The target is a DUF1874 domain-containing protein, and the binder is a nanobody (VHH).

Target sequence: MSTLYLLNSPVLSDYGQWRFEGPLSTEQARELASQGFVSAIGHDAAAAFMSELLDQAVPVNRTRIQMQAGDSALVLRLNARLPEGRVLDASEMREFPFELGLLTRTA

Starting nanobody: EVQLVESGGGLVQTGDSLRLSCAASGSTLRLYSAAWFRQAPGKQRELVARVWPLGLTVYADFAKVRFTISRDTAKQTVYLQMSSLRPEDTAVYYCAVFRNGAEYWGQGTQVTVSS

The predicted pose of the binder on its target:
Amino acid sequence: MSTLYLLNSPVLSDYGQWRFEGPLSTEQARELASQGFVSAIGHDAAAAFMSELLDQAVPVNRTRIQMQAGDSALVLRLNARLPEGRVLDASEMREFPFELGLLTRTA
Amino acid sequence: EVQLVESGGGLVQTGDSLRLSCAASGSTLRLYSAAWFRQAPGKQRELVARVWPLGLTVYADFAKVRFTISRDTAKQTVYLQMSSLRPEDTAVYYCAVFRNGAEYWGQGTQVTVSS
Repeated sequence: MSTLYLLNSPVLSDYGQWRFEGPLSTEQARELASQGFVSAIGHDAAAAFMSELLDQAVPVNRTRIQMQAGDSALVLRLNARLPEGRVLDASEMREFPFELGLLTRTA
Repeated sequence: EVQLVESGGGLVQTGDSLRLSCAASGSTLRLYSAAWFRQAPGKQRELVARVWPLGLTVYADFAKVRFTISRDTAKQTVYLQMSSLRPEDTAVYYCAVFRNGAEYWGQGTQVTVSS
């Protein structure tokens, strides 16, 4: 089975062969997500922002994932560093530079 | 329900090209993502390439330069064009399609590359 995960960082769950590609357009991300996903986003603001980007509900889910060959993850990346201790709300994240990436485990 | 039949495999020599085809019936492929996987004896199945409905693709590192996945939804067919074949490409190649948690697989086609 090939699963799409949602992540807010490009975490590799095991040794293997991986590709990380992008940036994706919002349209590409919405199409990927429309086929179903498992959220692994652990922060409220990131989940709320992803819900807006994808135009569908993205729950917070603090879980460990183990991606298998054929699995992918849609990864939210912030393109600038935040001041130490700063937590963004969803409005602030919308104004912050970001990209969407596609992480795939091939083997 | 989708039924998939692979074809185009065979015995070839190092450096040859080969085109695999995957004919689909039952439902239109337009809304499915499609992929090729391969499995060599004693090894785990691995992704070769995948294409989504709007054309986004992913390739394994070994395939990125030498292989091309494509699809022709009018002909209900998924292709894998393989070039510069090497003995390590020897495997059974499987076509698969995916939509909303559903997955369908072909029975596979053998590719053997002799040195």

The site on the target includes a helical stretch from Gln28 to Gln35, strand residues such as Arg19, Glu21, Gly70, Ser72 and Leu102, and the loop at the N-terminus. Numbering is sequential along each chain and follows no antibody scheme. All structures and outcomes here are computed, and none has been measured. Each variant is made from the parent, meaning the best design so far, and compared with it.

## Positions 33 and 56

What happens with Ser33→Thr in CDR1 and Leu56→Phe in CDR2?

Predicted binding is weaker, so the starting design remains the parent. Neither nanobody can be placed reliably on the target, which leaves no contacts to explain the difference.

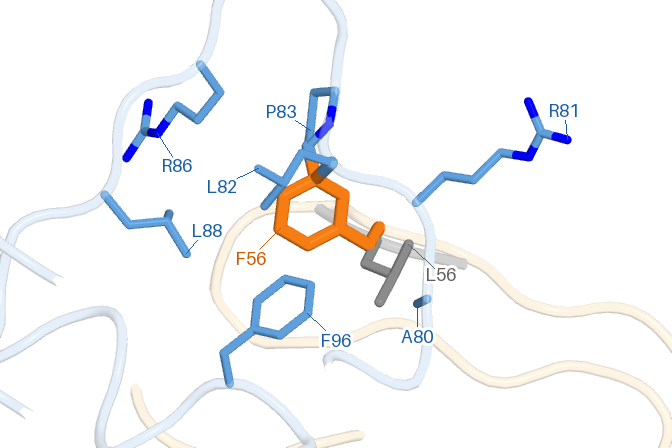
Leu56→Phe near target Arg81, Leu82 and Phe96, with the parent laid onto the variant's pose, the old side chain gray, the new one orange and target residues blue. In every panel, a dashed line is a polar contact in that particular model; the text counts only contacts that most of the models share.

## Positions 100 and 103

How does CDR3 respond to Asn100→Gln with Glu103→Pro?

The calculation disfavors the pair, and it is dropped. One replacement lengthens an amide side chain, while the other removes a charge and restricts the backbone. With no dependable pose before or after, the cause is unclear.

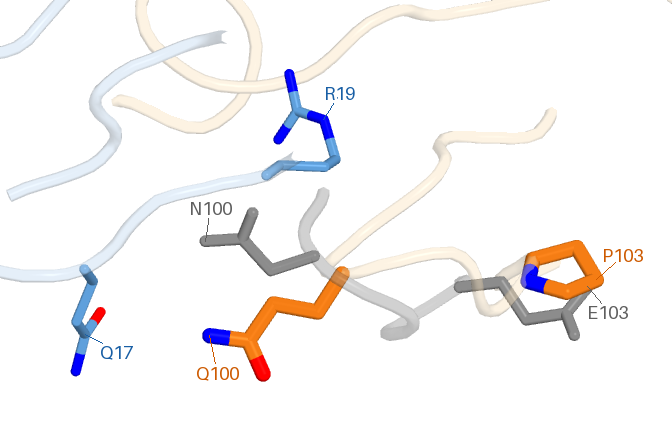
Asn100→Gln and Glu103→Pro with target Gln17 and Arg19, the parent laid onto the variant's pose.

## Positions 56 and 58

What follows from Leu56→Tyr and Val58→Ala, both in CDR2?

This variant is inferior by the score and is set aside. It adds an aromatic ring and trims a nearby side chain, but its placement is too uncertain to interpret either change.

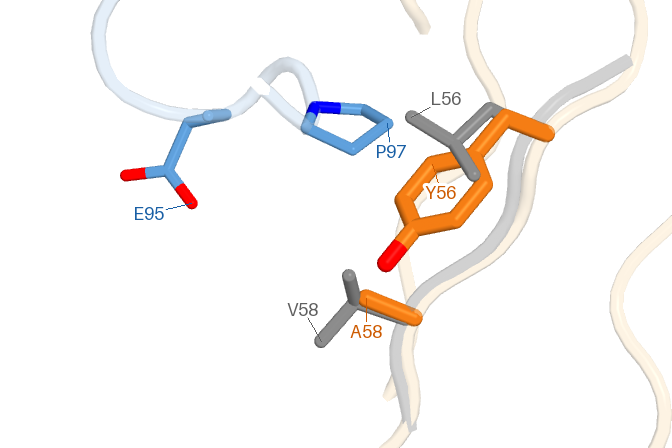
Leu56→Tyr and Val58→Ala with target Glu95 and Pro97, the parent overlaid on the variant's pose.

## Positions 58 and 59

How do the CDR2 replacements Val58→Leu and Tyr59→Phe fare?

Together they are predicted to impair binding, and the parent stays. Both are conservative, adding a carbon and removing a hydroxyl respectively, and no trustworthy contacts account for the result.

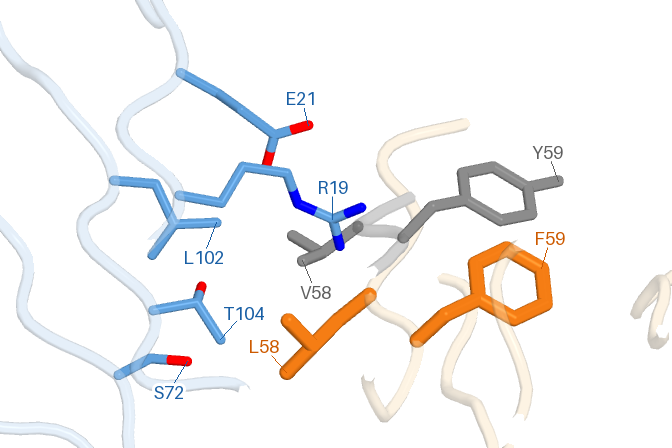
Val58→Leu and Tyr59→Phe with target Arg19, Glu21, Ser72, Leu102 and Thr104.

## Position 103

What does Glu103→Tyr do in CDR3?

It is disfavored by the calculation and discarded. An acidic side chain becomes aromatic, but neither design has a settled pose to show why that matters.

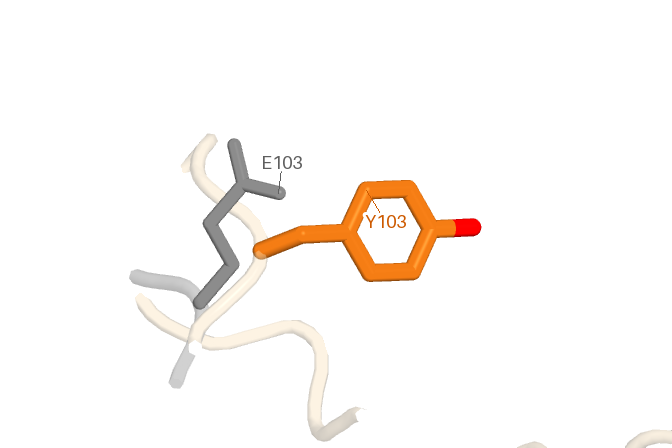
Glu103→Tyr, with the parent laid onto the variant's pose and no target residue close enough to draw.

## Positions 50 and 100

What comes of combining Arg50→Lys in CDR2 with Asn100→Gly in CDR3?

Predicted binding is far stronger, and this variant becomes the parent. The nanobody now takes a well-defined pose, in which its Lys50 hydrogen-bonds to target Ser2 and its Gly100 grazes target Gln35. Lysine keeps the positive charge in a smaller end group that may fit better, and glycine may let CDR3 bend more freely beside the helix. Because the replacements arrive together, neither can take the credit alone.

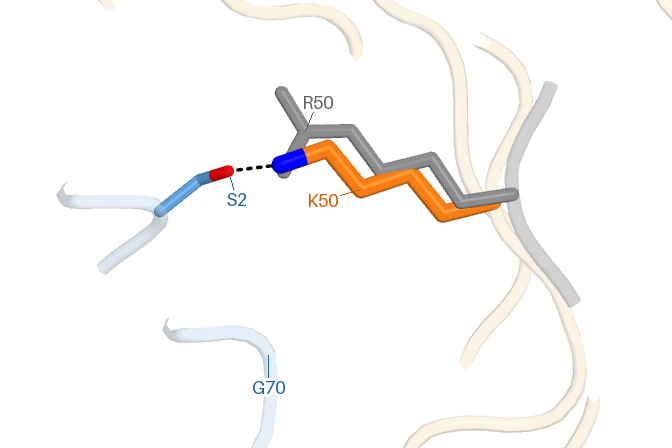
Arg50→Lys with target Ser2 and Gly70.

## Position 99

How does the CDR3 replacement Arg99→Lys compare with the parent?

It is far inferior by the score and is not kept. Binder Arg99 only brushes target Gln35, and lysine preserves its charge, yet the pose becomes uncertain. So light a contact does not explain so large a loss.

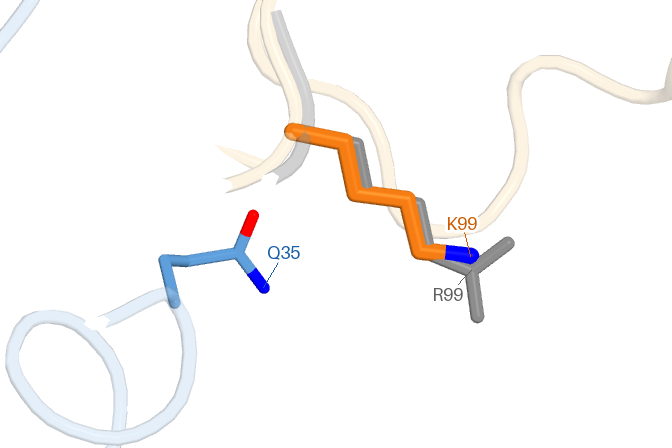
Arg99→Lys near target Gln35, with the variant laid onto the parent's pose.

## Positions 56 and 57

What is the effect of Leu56→Gly with Thr57→Val in CDR2?

The pair is predicted to impair binding severely, so the parent stands. In the parent, Leu56 rests against target Leu24 and Leu32, while Thr57 just reaches target Glu21. The variant has no reliable placement. Losing the leucine's hydrophobic packing is a plausible cause, although valine may contribute.

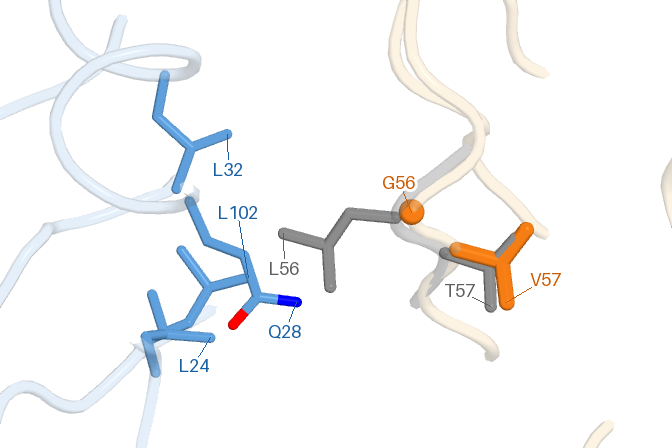
Leu56→Gly and Thr57→Val with target Leu24, Gln28, Leu32 and Leu102, the variant overlaid on the parent's pose.

## Position 99 again

What happens with Arg99→Thr?

Predicted binding is much weaker, and the parent keeps Arg99. Threonine is short, branched and uncharged, and with it the pose is no longer well defined. Again, the arginine's marginal contact with target Gln35 offers little explanation.

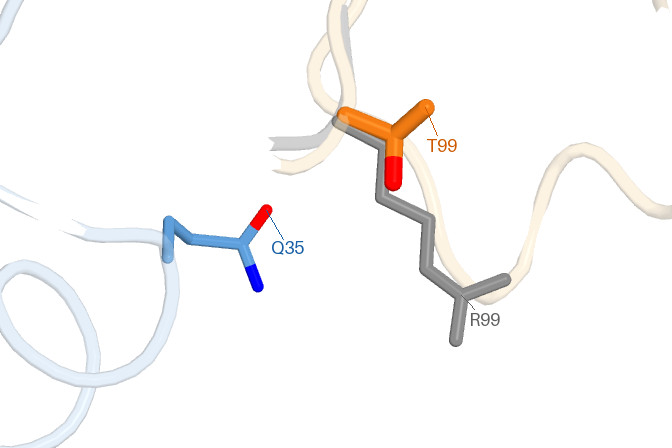
Arg99→Thr near target Gln35, with the variant laid onto the parent's pose.

## Position 53

How does CDR2 take Pro53→Leu?

The calculation disfavors it, and proline stays. Either side chain packs against target Gln35, but contacts shift elsewhere. Binder Trp52 trades target Leu102 for Leu4, binder Leu56 leaves target Leu24, and the framework's Lys64 loses its salt bridge to target Glu21. Proline's rigid ring may hold the loop in a shape that supports the wider interface.

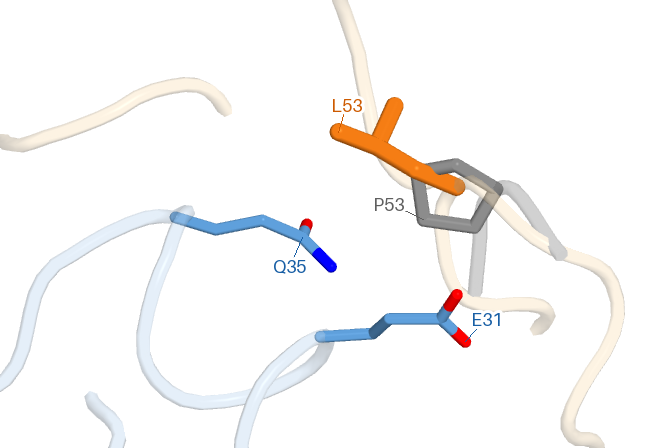
Pro53→Leu with target Glu31 and Gln35.

## Position 50

What does Lys50→Asn do?

It is predicted to impair binding greatly and is dropped. The parent's Lys50 hydrogen-bonds to target Ser2, whereas the variant cannot be placed with confidence. Asparagine can also donate hydrogen bonds, so the missing property is probably lysine's reach, its charge or both.

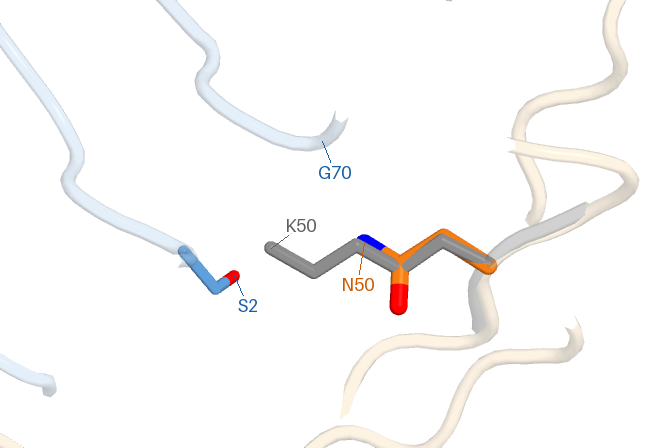
Lys50→Asn with target Ser2 and Gly70, the variant overlaid on the parent's pose.

## Positions 54 and 99

What results when Leu54→Asn in CDR2 accompanies Arg99→Lys in CDR3?

The variant is superior by the score, and both replacements pass into the new parent. Binder Leu54 lies against target Glu31, and Asn54 keeps that packing while adding a hydrogen bond, as suits an amide beside an acidic residue. Binder Lys99 makes no steady target contact, giving up arginine's light touch on Gln35, and binder Phe98 gains packing against target Met1.

Since Arg99→Lys alone is strongly disfavored, the comparison points to Asn54 as the source of the gain. It also shows that a replacement that fares badly alone can belong to a favored combination.

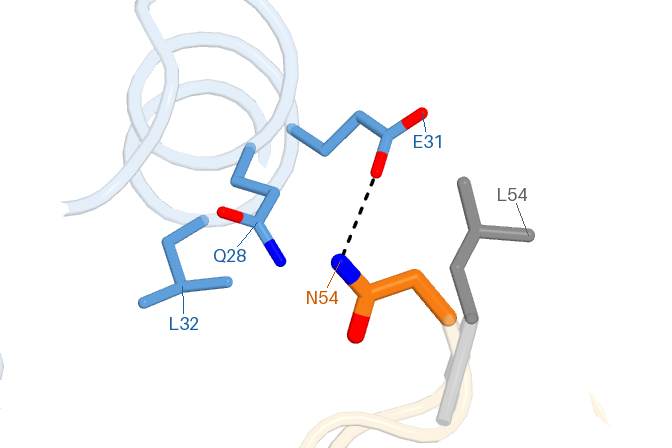
Leu54→Asn with target Gln28, Glu31 and Leu32.

## Position 52

How does Trp52→Leu in CDR2 fare?

Predicted binding is far weaker, so tryptophan stays. Binder Trp52 spans target Leu32 on the helix and Ser72 and Leu102 on the strands. With leucine the pose becomes unreliable, probably because the smaller side chain cannot cover the same largely hydrophobic patch.

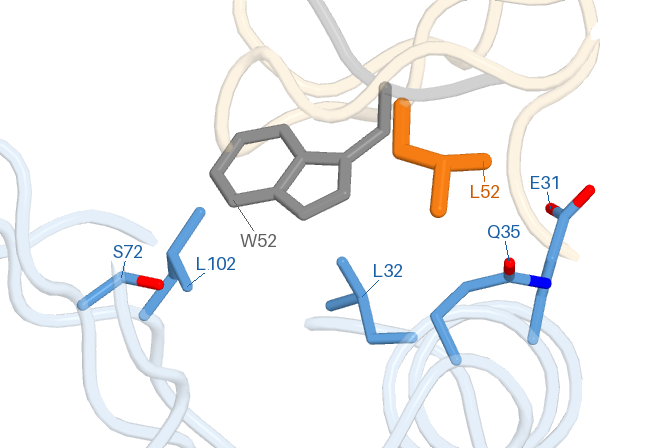
Trp52→Leu with target Glu31, Leu32, Gln35, Ser72 and Leu102.

## Position 56

What follows from Leu56→Val?

The calculation strongly disfavors it, and the parent is unchanged. Binder Leu56 packs against target Leu32 in this parent, while the variant lacks a settled pose. Valine is also hydrophobic, but it is shorter and branches next to the backbone, which suggests that length and shape matter here.

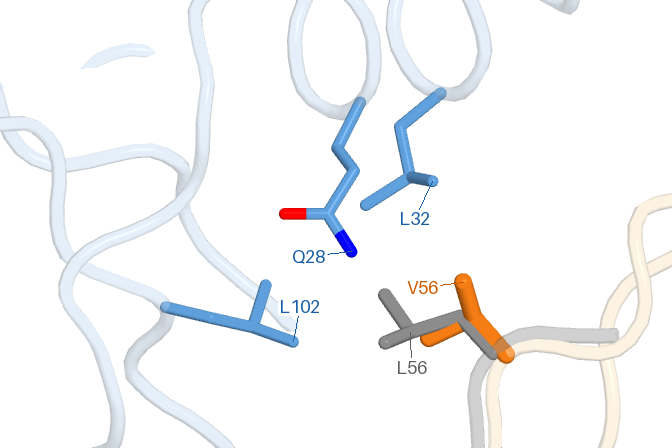
Leu56→Val with target Gln28, Leu32 and Leu102, the variant laid onto the parent's pose.

## Positions 52 and 103

What happens when Trp52→Leu is paired with Glu103→Met?

This variant is far inferior by the score and is discarded. In the parent, Trp52 sits against target Leu32, Ser72 and Leu102, and Glu103 skims target Met1. No dependable pose survives the change. Trp52→Leu causes a large loss by itself, so all that can be said of methionine is that it does not rescue the design.

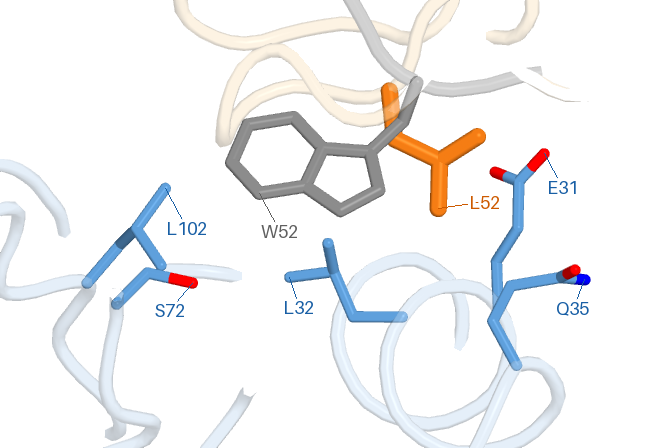
Trp52→Leu in the paired variant, with target Leu32, Ser72 and Leu102 among the residues drawn.

## Positions 50 and 98

What is the effect of Lys50→Arg in CDR2 with Phe98→Ile in CDR3?

Predicted binding is much weaker, and neither is kept. The parent's Lys50 hydrogen-bonds to target Ser2, Ser72 and the Gly70 backbone, whereas Arg50 merely brushes Ser2 and Gly70. Binder Phe98 packs against target Met1 and Ser2, and Ile98 retains only Ser2.

Elsewhere, binder Glu103 gains a hydrogen bond to the target's Ser2 backbone, but binder Trp52 and Pro53 lose their packing against target Ser72 and Gln35 respectively. Arginine's broad end group may fit poorly among lysine's partners, though isoleucine could share the blame.

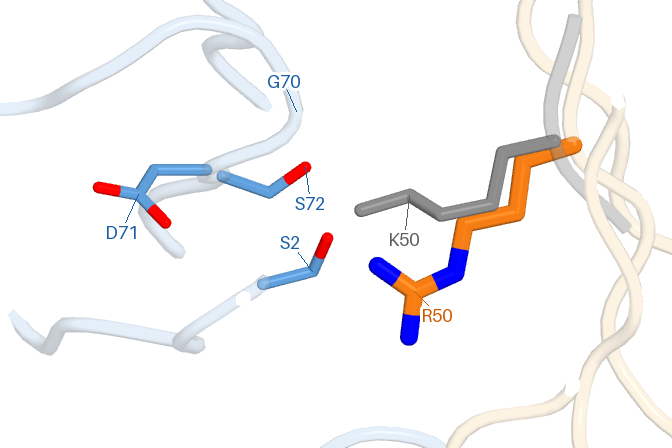
Lys50→Arg with target Ser2, Gly70, Asp71 and Ser72.

## Positions 50 and 102

How does Lys50→Arg fare alongside Ala102→Gln in CDR3?

The pair is predicted to impair binding sharply, and the parent stays. The pose that holds binder Lys50 against target Ser2, Gly70 and Ser72 gives way to an uncertain one. Binder Ala102 has no steady target contact to lose. Suspicion therefore falls on arginine, which this variant shares with the previous one, although it is not tested alone.

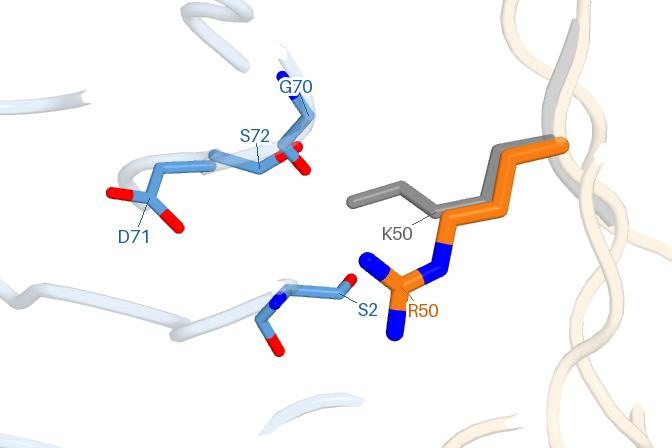
Lys50→Arg with target Ser2, Gly70, Asp71 and Ser72, the variant overlaid on the parent's pose.

## Position 98

What does Phe98→Asn do?

It is predicted to improve binding and is carried forward. Binder Phe98 packs against target Met1 and Ser2, while Asn98 keeps the packing against Met1 and hydrogen-bonds to its backbone. A small amide may suit the polar backbone at the target's N-terminus better than a phenyl ring does.

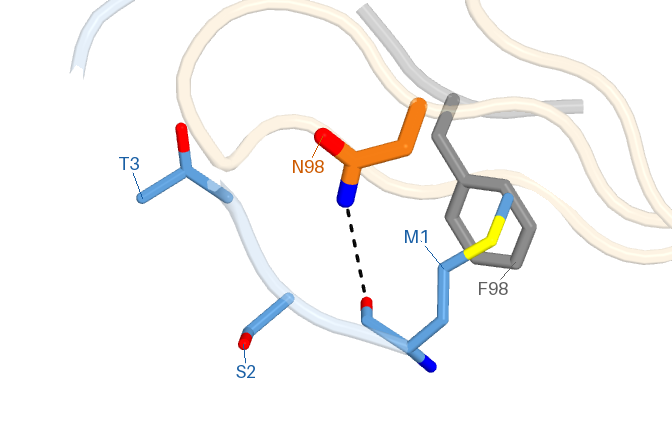
Phe98→Asn with target Met1, Ser2 and Thr3.

## The resulting design

This last variant is the best overall. It carries Arg50→Lys, Leu54→Asn, Phe98→Asn, Arg99→Lys and Asn100→Gly. Its predicted binding is far stronger than that of the starting design, and its interface is modelled with confidence.

Final nanobody: EVQLVESGGGLVQTGDSLRLSCAASGSTLRLYSAAWFRQAPGKQRELVAKVWPNGLTVYADFAKVRFTISRDTAKQTVYLQMSSLRPEDTAVYYCAVNKGGAEYWGQGTQVTVSS

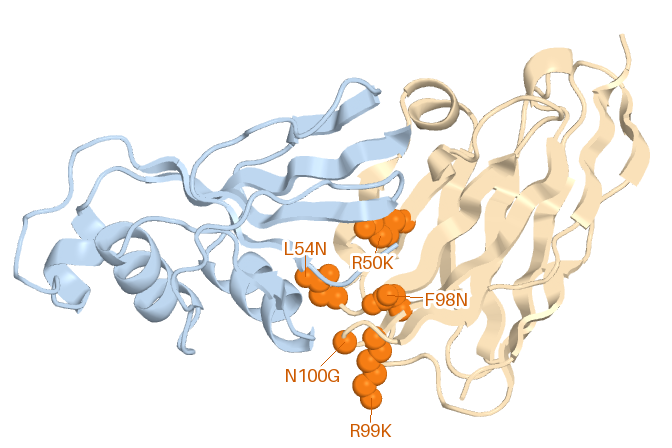
The whole final complex, with the target pale blue, the binder pale orange and the side chains that differ from the start as orange spheres.

## What the target wants from a binder

The predictions favor a hydrophobic center in CDR2. A large aromatic Trp52 covers target Leu32, Ser72 and Leu102, Leu56 reaches target Leu24 and Leu32, and a rigid Pro53 lies against target Gln35.

Around it, they favor well-fitted hydrogen-bonding groups: binder Lys50 for target Ser72 and the Gly70 backbone, binder Asn54 for target Glu31, and binder Asn98 and Glu103 for the backbone of target Met1. The backbones of binder Leu31 and Gly100 bond to target Gln35. The framework also takes part, although no variant tests it. Its Phe37 and Leu47 pack against target Gly70, and its Asp61 and Lys64 form salt bridges with target Arg19 and Glu21 respectively.

In the binder, the predictions argue against smaller side chains at 52 and 56, leucine at 53, and asparagine or probably arginine at 50. Position 99 calls for caution despite its minimal contact, since both single replacements are strongly disfavored and lysine is favored only in company with Asn54.